An aspartate stood out on the target, a bacteriophage protein from Enterobacterales. In the starting model, a nanobody met this acidic residue with a lysine, an arginine and a tyrosine, while its binding loops (CDRs) lay across the target's strands. All structures and binding effects described here were computed rather than measured.

Target sequence: MEMIVRKKPAFTELYQTGVLTRIVAVKIADRDGWRLFGFWRDKDIGVYVEAARGGVREWSGLDYLANFCGSCGISRWEVHSKVEQKSPK

Starting nanobody: DVQLVESGGGVVQPGGSLRLSCVASGYTSSIYITGWYRQAPGKEREKVAHIFSDGGTYYADSAKGRFTISRDESKNTVYLQMNSLRPEDTAAYYCRALLLVNIKFYWGQGTLVTVSS

The predicted pose of the binder on its target:
Amino acid sequence: MEMIVRKKPAFTELYQTGVLTRIVAVKIADRDGWRLFGFWRDKDIGVYVEAARGGVREWSGLDYLANFCGSCGISRWEVHSKVEQKSPK
Amino acid sequence: DVQLVESGGGVVQPGGSLRLSCVASGYTSSIYITGWYRQAPGKEREKVAHIFSDGGTYYADSAKGRFTISRDESKNTVYLQMNSLRPEDTAAYYCRALLLVNIKFYWGQGTLVTVSS
């Protein structure tokens, strides 16, 4: 798996040093909620924000995500609000 | 899940051109990044180029000016046009996709490119 998790301080440092080239809010397919993902271009690694107890952190609304991004100094980010699924055959 | 199938590899003389194709099937609307990688015998796999779903591109230094990545959404196909080929471009070329629905990378099987006189 080429995906890792990092808590807020480490995620913020990766962003502020220019390591993460795209920041993406991804809608969770089966419930209300969002994950935040950063793309580490030079290593081809995806970085999720990690929850305090471990695992991928989720936000219940984009307002909360925007506050998080602001607190990290993230001024440009993408929102992918529609997650397509393959139609049952 | 997504399945990726590469084609277009072959044997070509130095200075020649090849166009590689990567055809995607399955959850293709969820693909966020498609990239081309290559691995020469005895070397680590290295990125050649990638294209984002919004059309933004990236090229490794070894590819700049000679290779072009492009996408035809109607065919779910990403191309790598390789011009001015050199013997050092000889490698297995692999397509890789990142899907946002599950944040996973998927690899194709590869297609062989040989550049020799």
């Amino acid at each position: 798996m080429e995906m890792i998790v990092r808590k807020k301080p480490a995620f913020t440092e990766l962003y502020q040093t220019g390591v993460l080239t795209r920041i993406v809010a991804v809608k969770i397919a089966d419930r209300d909620g969002w994950r935040l993902f950063g793309f580490w271009r030079d290593k081809d690694i995806g970085v999720y924000v990690e929850a305090a107890r471990g695992g991928v952190r989720e936000w219940s609304g984009l307002d909360y995500l925007a506050n998080f991004c602001g607190s990290c100094g993230i001024s440009r980010w993408e929102v992918h609000s529609k997650v397509e699924q393959k139609s049952p055959k | 899940d997504v399945q990726l199938v590469e084609s277009g590899g072959g044997v070509v003389q130095p200075g020649g051109s090849l166009r590689l194709s990567c055809v995607a099937s399955g959850y293709t609307s969820s693909i966020y990044i498609t990239g081309w990688y290559r691995q020469a015998p005895g070397k680590e796999r290295e990125k050649v180029a990638h294209i984002f779903s919004d059309g933004g591109t990236y090229y490794a230094d070894s590819a700049k000016g000679r290779f072009t990545i492009s996408r035809d959404e109607s065919k779910n196909t990403v191309y790598l046009q390789m011009n001015s080929l050199r013997p050092e471009d000889t490698a297995a070329y692999y397509c890789r996709a990142l899907l946002l629905v599950n944040i996973k990378f998927y690899w194709g099987q590869g297609t062989l490119v040989t550049v020799s006189s």

Residues are numbered sequentially along each chain, without an antibody numbering scheme. Every mutation was made in the binder, and the starting nanobody served as the first running best.

Step 1 was G56L/L100H. Gly56 in CDR2 had only grazed target Arg22, whereas Leu100 in CDR3 had rested against target Val26, Phe37 and His80. Against the target, this form was predicted to perform far worse than the running best. It could not be placed reliably on the site. A polar histidine may have suited that largely nonpolar patch poorly, although the loss of glycine could also have mattered.

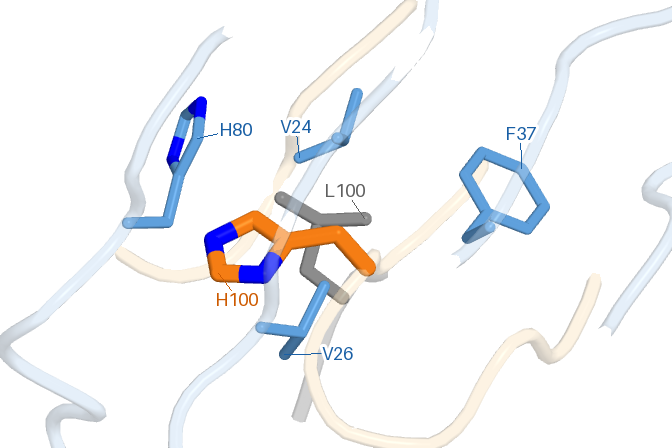
L100H is overlaid on the earlier pose near target Val24, Val26, Phe37 and His80, with the old side chain gray, the new one orange and target residues blue. The close-ups each come from a single predicted structure, whose polar contacts are dashed; only those that persist from model to model count as bonds in the text.

Step 2, Y27H/D54G, replaced a CDR1 tyrosine that lay against target Gln85 and Lys86, and a CDR2 aspartate that formed a salt bridge with target Arg22. With these mutations, the binder was expected to be a far looser partner. No dependable binding geometry emerged. Glycine cannot form a salt bridge, but that cost could not be separated from the change in CDR1.

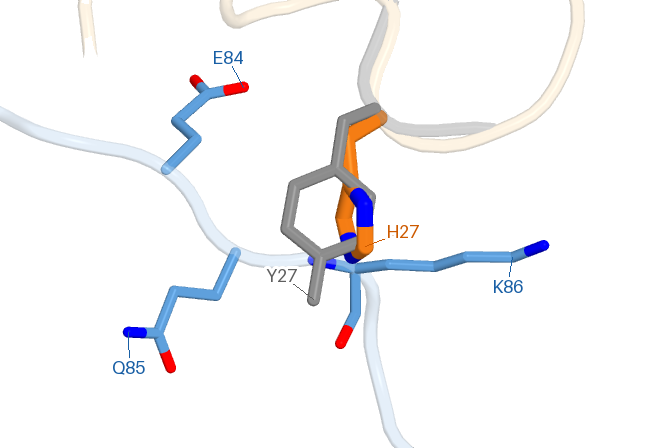
Y27H is overlaid on the earlier pose beside target Glu84, Gln85 and Lys86.

Step 3 tested F52M in CDR2, where the phenylalanine had contacted target Arg22 and Phe39. With methionine swapped in, the nanobody ended up a much weaker predicted binder. Its position on the target became uncertain. Hydrophobicity alone was apparently insufficient here, perhaps because a flat ring fits against arginine and phenylalanine better than a flexible chain does.

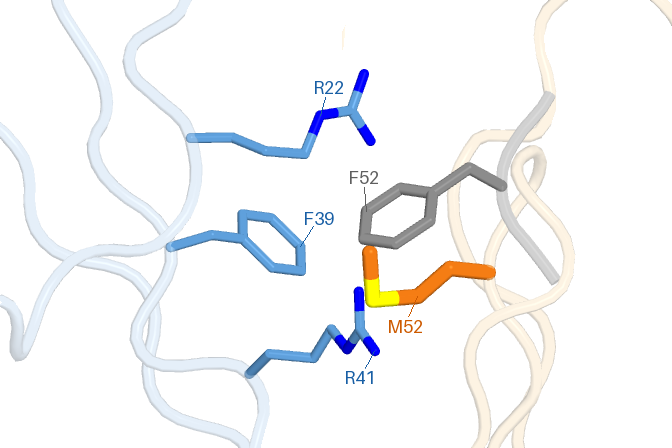
F52M is shown with target Arg22, Phe39 and Arg41.

Step 4 was S53T/R96N. Ser53 in CDR2 had brushed target His80, and Arg96 in CDR3 had formed a salt bridge with target Asp44. Predicted affinity stayed about level, and the mutations were not kept. Thr53 remained marginal, while Asn96 gave up the salt bridge and only skimmed target Met1. The bridge seemed dispensable, possibly because framework Tyr37 and Lys47 also engaged that aspartate.

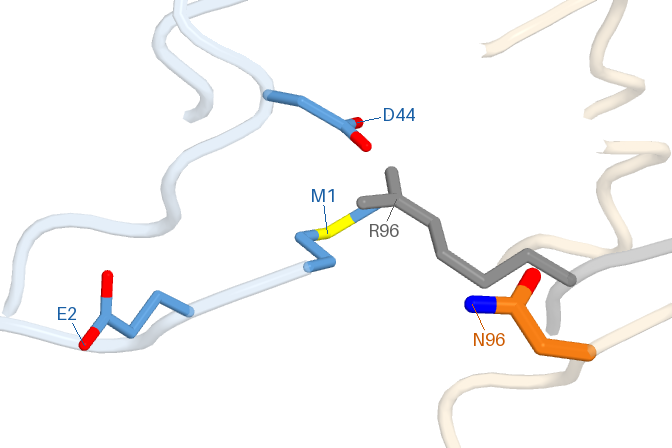
R96N is shown with target Met1, Glu2 and Asp44.

Step 5, F52G/L100D, removed the ring beside target Arg22 and Phe39 and the leucine against target Val26, Phe37 and His80. In this variant, modelled recognition of the target was far poorer than in the running best. No convincing complex was obtained. Either the gap left by the ring or a charge facing nonpolar residues could have been responsible.

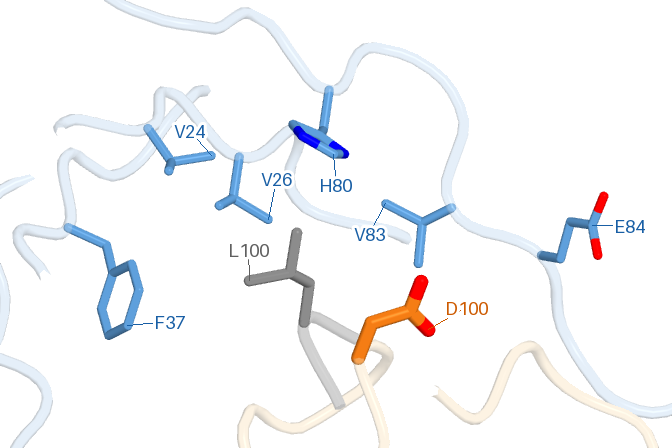
L100D is overlaid on the earlier pose near target Val24, Val26, Phe37 and His80.

Step 6, R96I/F105H, altered the CDR3 arginine paired with target Asp44 and the CDR3 phenylalanine against target Glu2. The sequence containing both mutations was predicted to bind far more loosely. It had no reliable placement, so contacts offered no explanation. Step 4 suggested that loss of the salt bridge was not the whole cause.

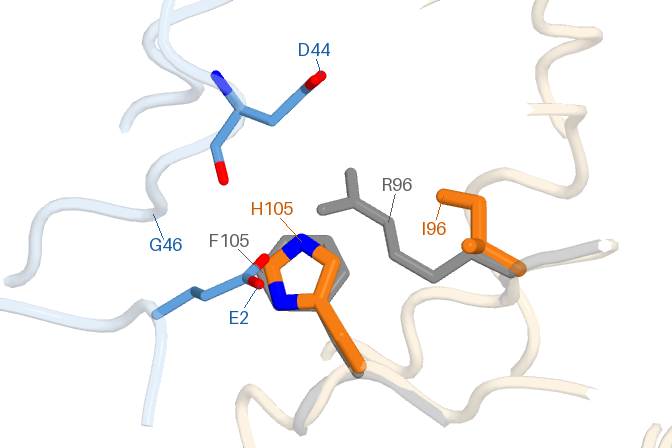
R96I/F105H is overlaid on the earlier pose near target Glu2, Asp44 and Gly46.

Step 7 introduced L98M/L99D into CDR3. Leu98 had scarcely reached target Phe37, and Leu99 had no consistent partner. This form was predicted to perform far better than the starting nanobody and became the running best. Met98 settled against target Met3 and Phe37, while Asp99 only brushed target Met3 and Tyr48. Binder Leu100 gained contact with target Val24 and a backbone hydrogen bond to target Tyr48, and binder Tyr32 gained a hydrogen bond to target Arg22; both left target His80. Methionine's longer reach and a better seated loop were plausible causes, but this step isolated neither mutation.

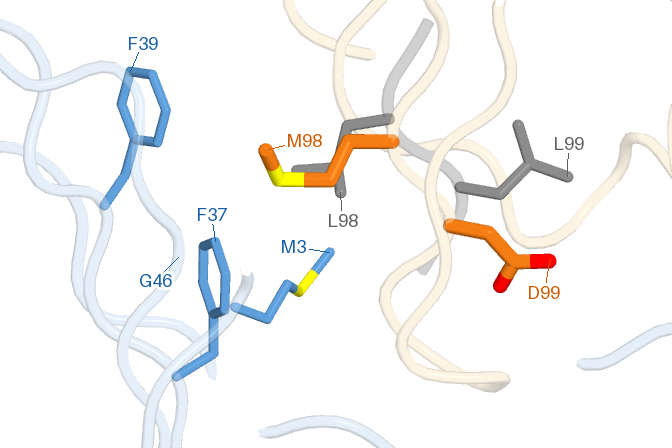
L98M/L99D is shown with target Met3, Phe37, Phe39 and Gly46.

Step 8, F105I, replaced a ring that now lay against target Met1 and Glu2. The resulting binder was expected to be a tighter partner, and the mutation was carried forward. Ile105 contacted target Met3, and binder Met98 added target Ile45. The branched aliphatic side chain probably found a better match in that methionine than the ring had found at the charged end of the target chain.

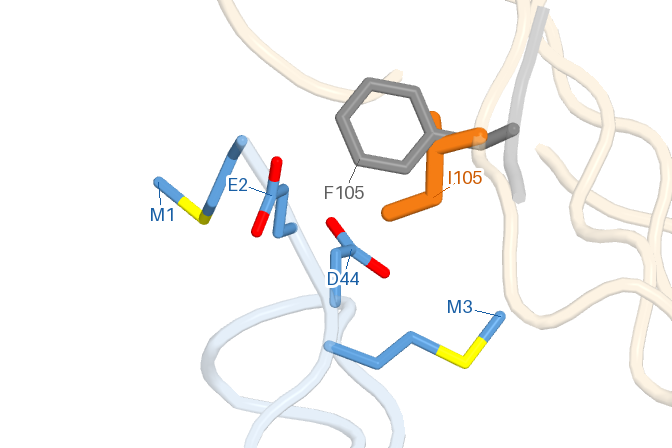
F105I is shown with target Met1, Glu2, Met3 and Asp44.

Step 9 was L100W, at a leucine touching target Val24, Val26 and Phe37. With tryptophan swapped in, predicted binding ended up far weaker than that of the running best. Trp100 kept both valines and the backbone hydrogen bond to target Tyr48 but lost Phe37, and binder Val101 lost target Val83. The indole was probably too bulky to sit as leucine had.

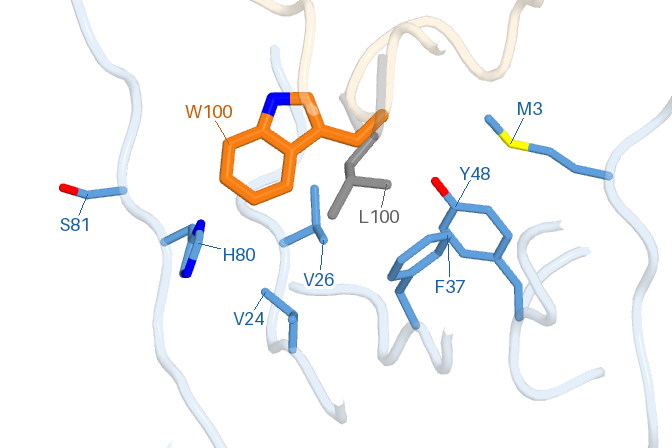
L100W is shown with target Val24, Val26, Phe37 and Tyr48.

Step 10, I103Y, changed a CDR3 isoleucine lodged against target Met3, Arg35 and Tyr48. Computed affinity fell sharply. Tyr103 gained a hydrogen bond to Arg35 and reached target Val56, but it left Met3, while binder Leu100 and Val101 lost target Val24 and Ala29, respectively. The new hydrogen bond apparently did not repay the disturbed nonpolar packing.

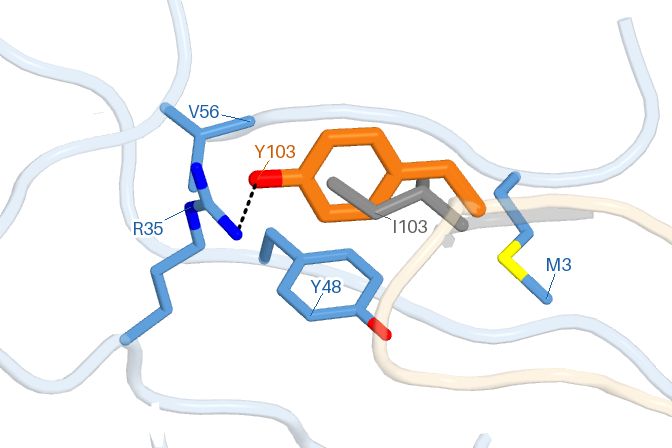
I103Y is shown with target Met3, Arg35, Tyr48 and Val56.

Step 11 applied D99M to the aspartate that only grazed target Met3 and Tyr48. Predicted recognition was far poorer than in the running best. Met99 made only a glancing contact with target Glu84, the binder shifted, and its Tyr32 lost the hydrogen bond to target Arg22. Aspartate may have acted indirectly, by favoring a useful loop shape or by suiting an exposed position.

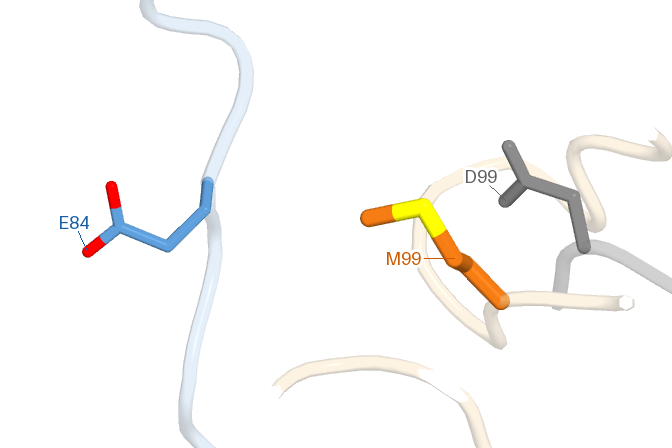
D99M is shown with target Glu84.

Step 12, F52W, changed the ring that contacted target Arg22 and Phe39. This sequence was predicted to bind more tightly and became the running best. Trp52 kept both partners and added target Val24 and His80. The pose shifted, bringing binder His50 against target Arg41 and binder Tyr32 against target His80 and Lys82, though Tyr32 lost its hydrogen bond to Arg22. Together with F52M, this suggested that the position rewarded a broad aromatic face.

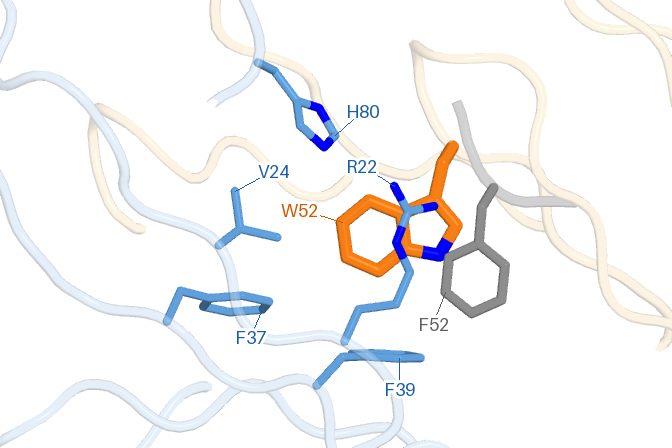
F52W is shown with target Arg22, Val24, Phe37, Phe39 and His80.

Step 13 was I31V/G56N. Ile31 in CDR1 had lightly touched target Lys82, as Gly56 had target Arg22. This form was predicted to perform on a par with the running best and was not retained. Val31 had no lasting contact, and Asn56 stayed at the fringe of Arg22. Both positions seemed peripheral enough to tolerate these modest changes.

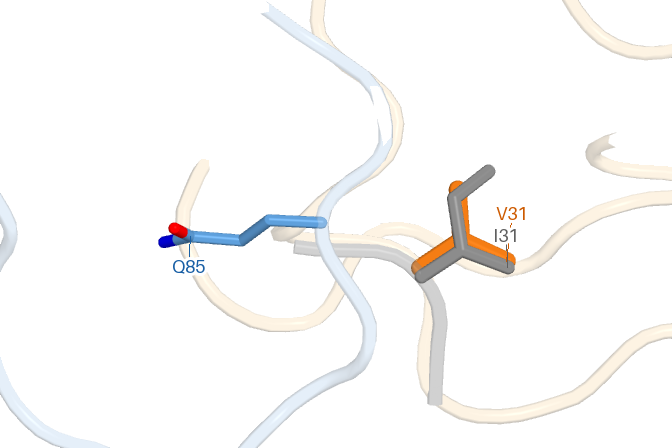
I31V is shown with target Gln85.

Step 14, W52F/M98L, restored two starting residues. Trp52 had spanned target Arg22, Val24, Phe39 and His80, and Met98 now lay against target Met3 and Phe39. So engineered, the binder was expected to be a far looser partner. The pose moved, Phe52 lost Val24 and His80, and Leu98 contacted target Met3 and Phe37. The loss seemed larger than the gain in step 12, hinting that Met98 also contributed, although it was not tested alone.

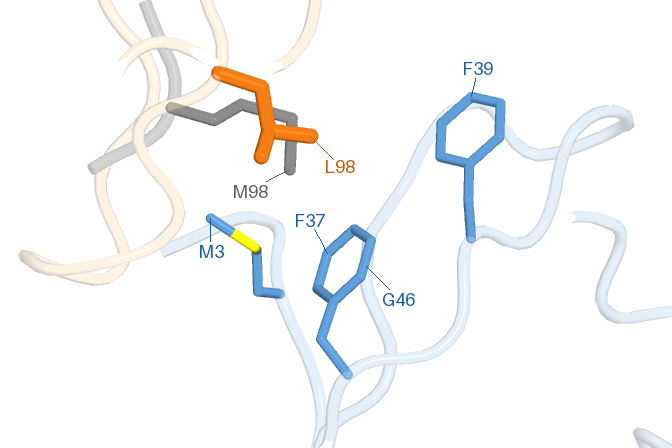
M98L is shown with target Met3, Phe37, Phe39 and Gly46.

Step 15 tested R96K. The arginine had held target Asp44 through a salt bridge and a hydrogen bond to its backbone. With lysine swapped in, predicted binding ended up much like that of the running best, which kept its arginine. Lys96 preserved the salt bridge without the backbone bond, suggesting that this bond added little.

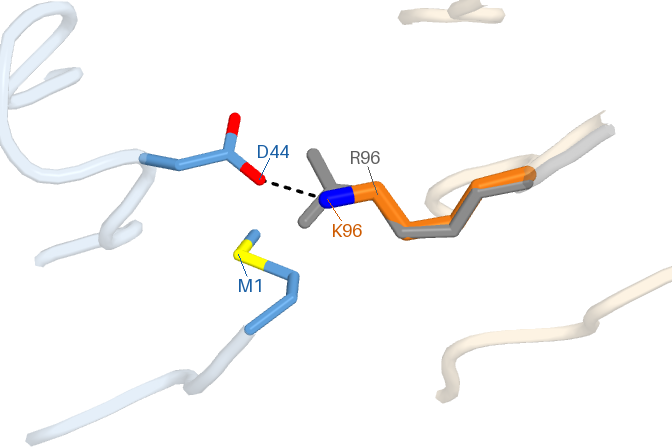
R96K is shown with target Met1 and Asp44.

Step 16 was D99V, at the aspartate still just within reach of target Met3 and Tyr48. Predicted affinity dropped steeply. Val99 found no stable partner, and as the pose shifted, binder His50 lost target Phe39 and Arg41. As with methionine, a nonpolar residue here appeared to alter how the whole nanobody sat.

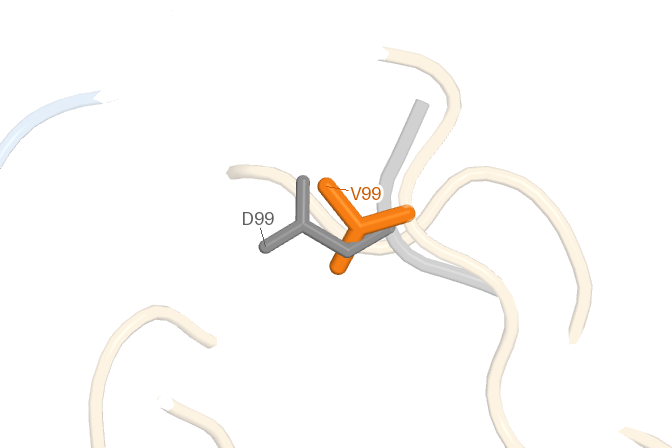
D99V is shown with the old binder overlaid on the new pose and no target residue close enough to draw.

Step 17, D99F, put an aromatic ring in place of the same lightly contacting aspartate. Modelled recognition was far poorer than in the running best. Phe99 made no persistent contact, and the pose shifted with the same gains and losses seen for valine. Nonpolar side chains of different shapes had all fared badly, which pointed to a need for aspartate's charge or polarity, though its direct contacts did not explain why.

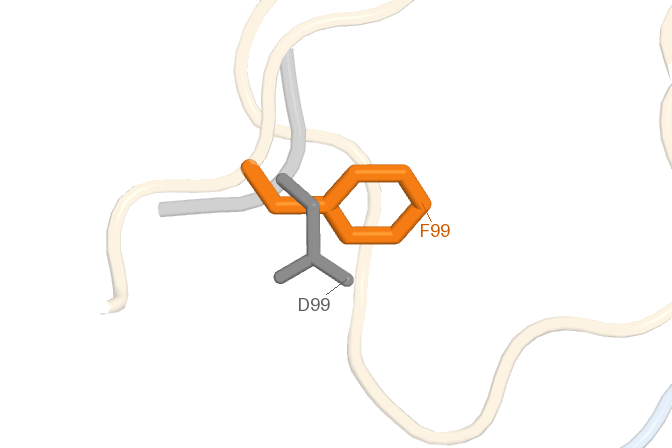
D99F is shown with the old binder overlaid on the new pose, with no target residue near enough to appear.

The best design overall came from step 12. It carried F52W/L98M/L99D/F105I, had a confidently modelled interface, and was predicted to bind far better than the starting nanobody.

Final sequence: DVQLVESGGGVVQPGGSLRLSCVASGYTSSIYITGWYRQAPGKEREKVAHIWSDGGTYYADSAKGRFTISRDESKNTVYLQMNSLRPEDTAAYYCRAMDLVNIKIYWGQGTLVTVSS

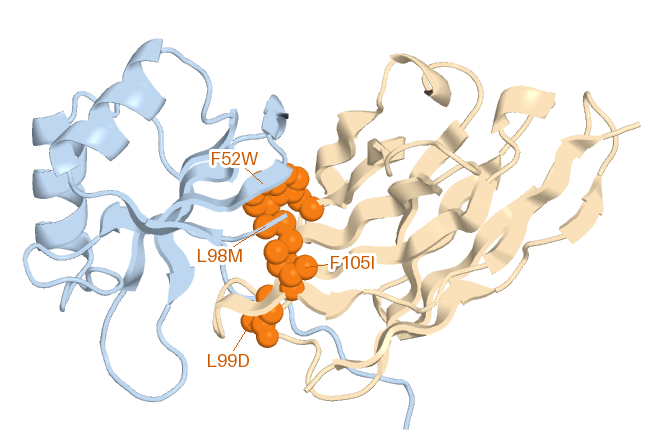
The final complex is shown with the target pale blue, the binder pale orange and the side chains that differ from the start as orange spheres.

The predictions favored a binder that covered the target's nonpolar strand surface with closely fitted side chains. Binder position 52 called for an aromatic ring, with tryptophan the best tested, against target Arg22, Val24, Phe39 and His80. In CDR3, the favored set was Met98, Leu100, Ile103 and Ile105, nonaromatic side chains gathered around target Met3, with the Leu100 backbone bonded to target Tyr48. Position 99 favored aspartate despite its slight contact. Binder Tyr37, Lys47 and Arg96 met target Asp44, although position 96 tolerated lysine and, alongside S53T, asparagine. Binder Asp54 paired with target Arg22 but was never tested alone. The predictions argued against removing the ring at 52, placing nonpolar residues at 99, or fitting large aromatics at 100 or 103. Polar residues at 100 also looked unfavorable, on the weaker evidence of paired mutations.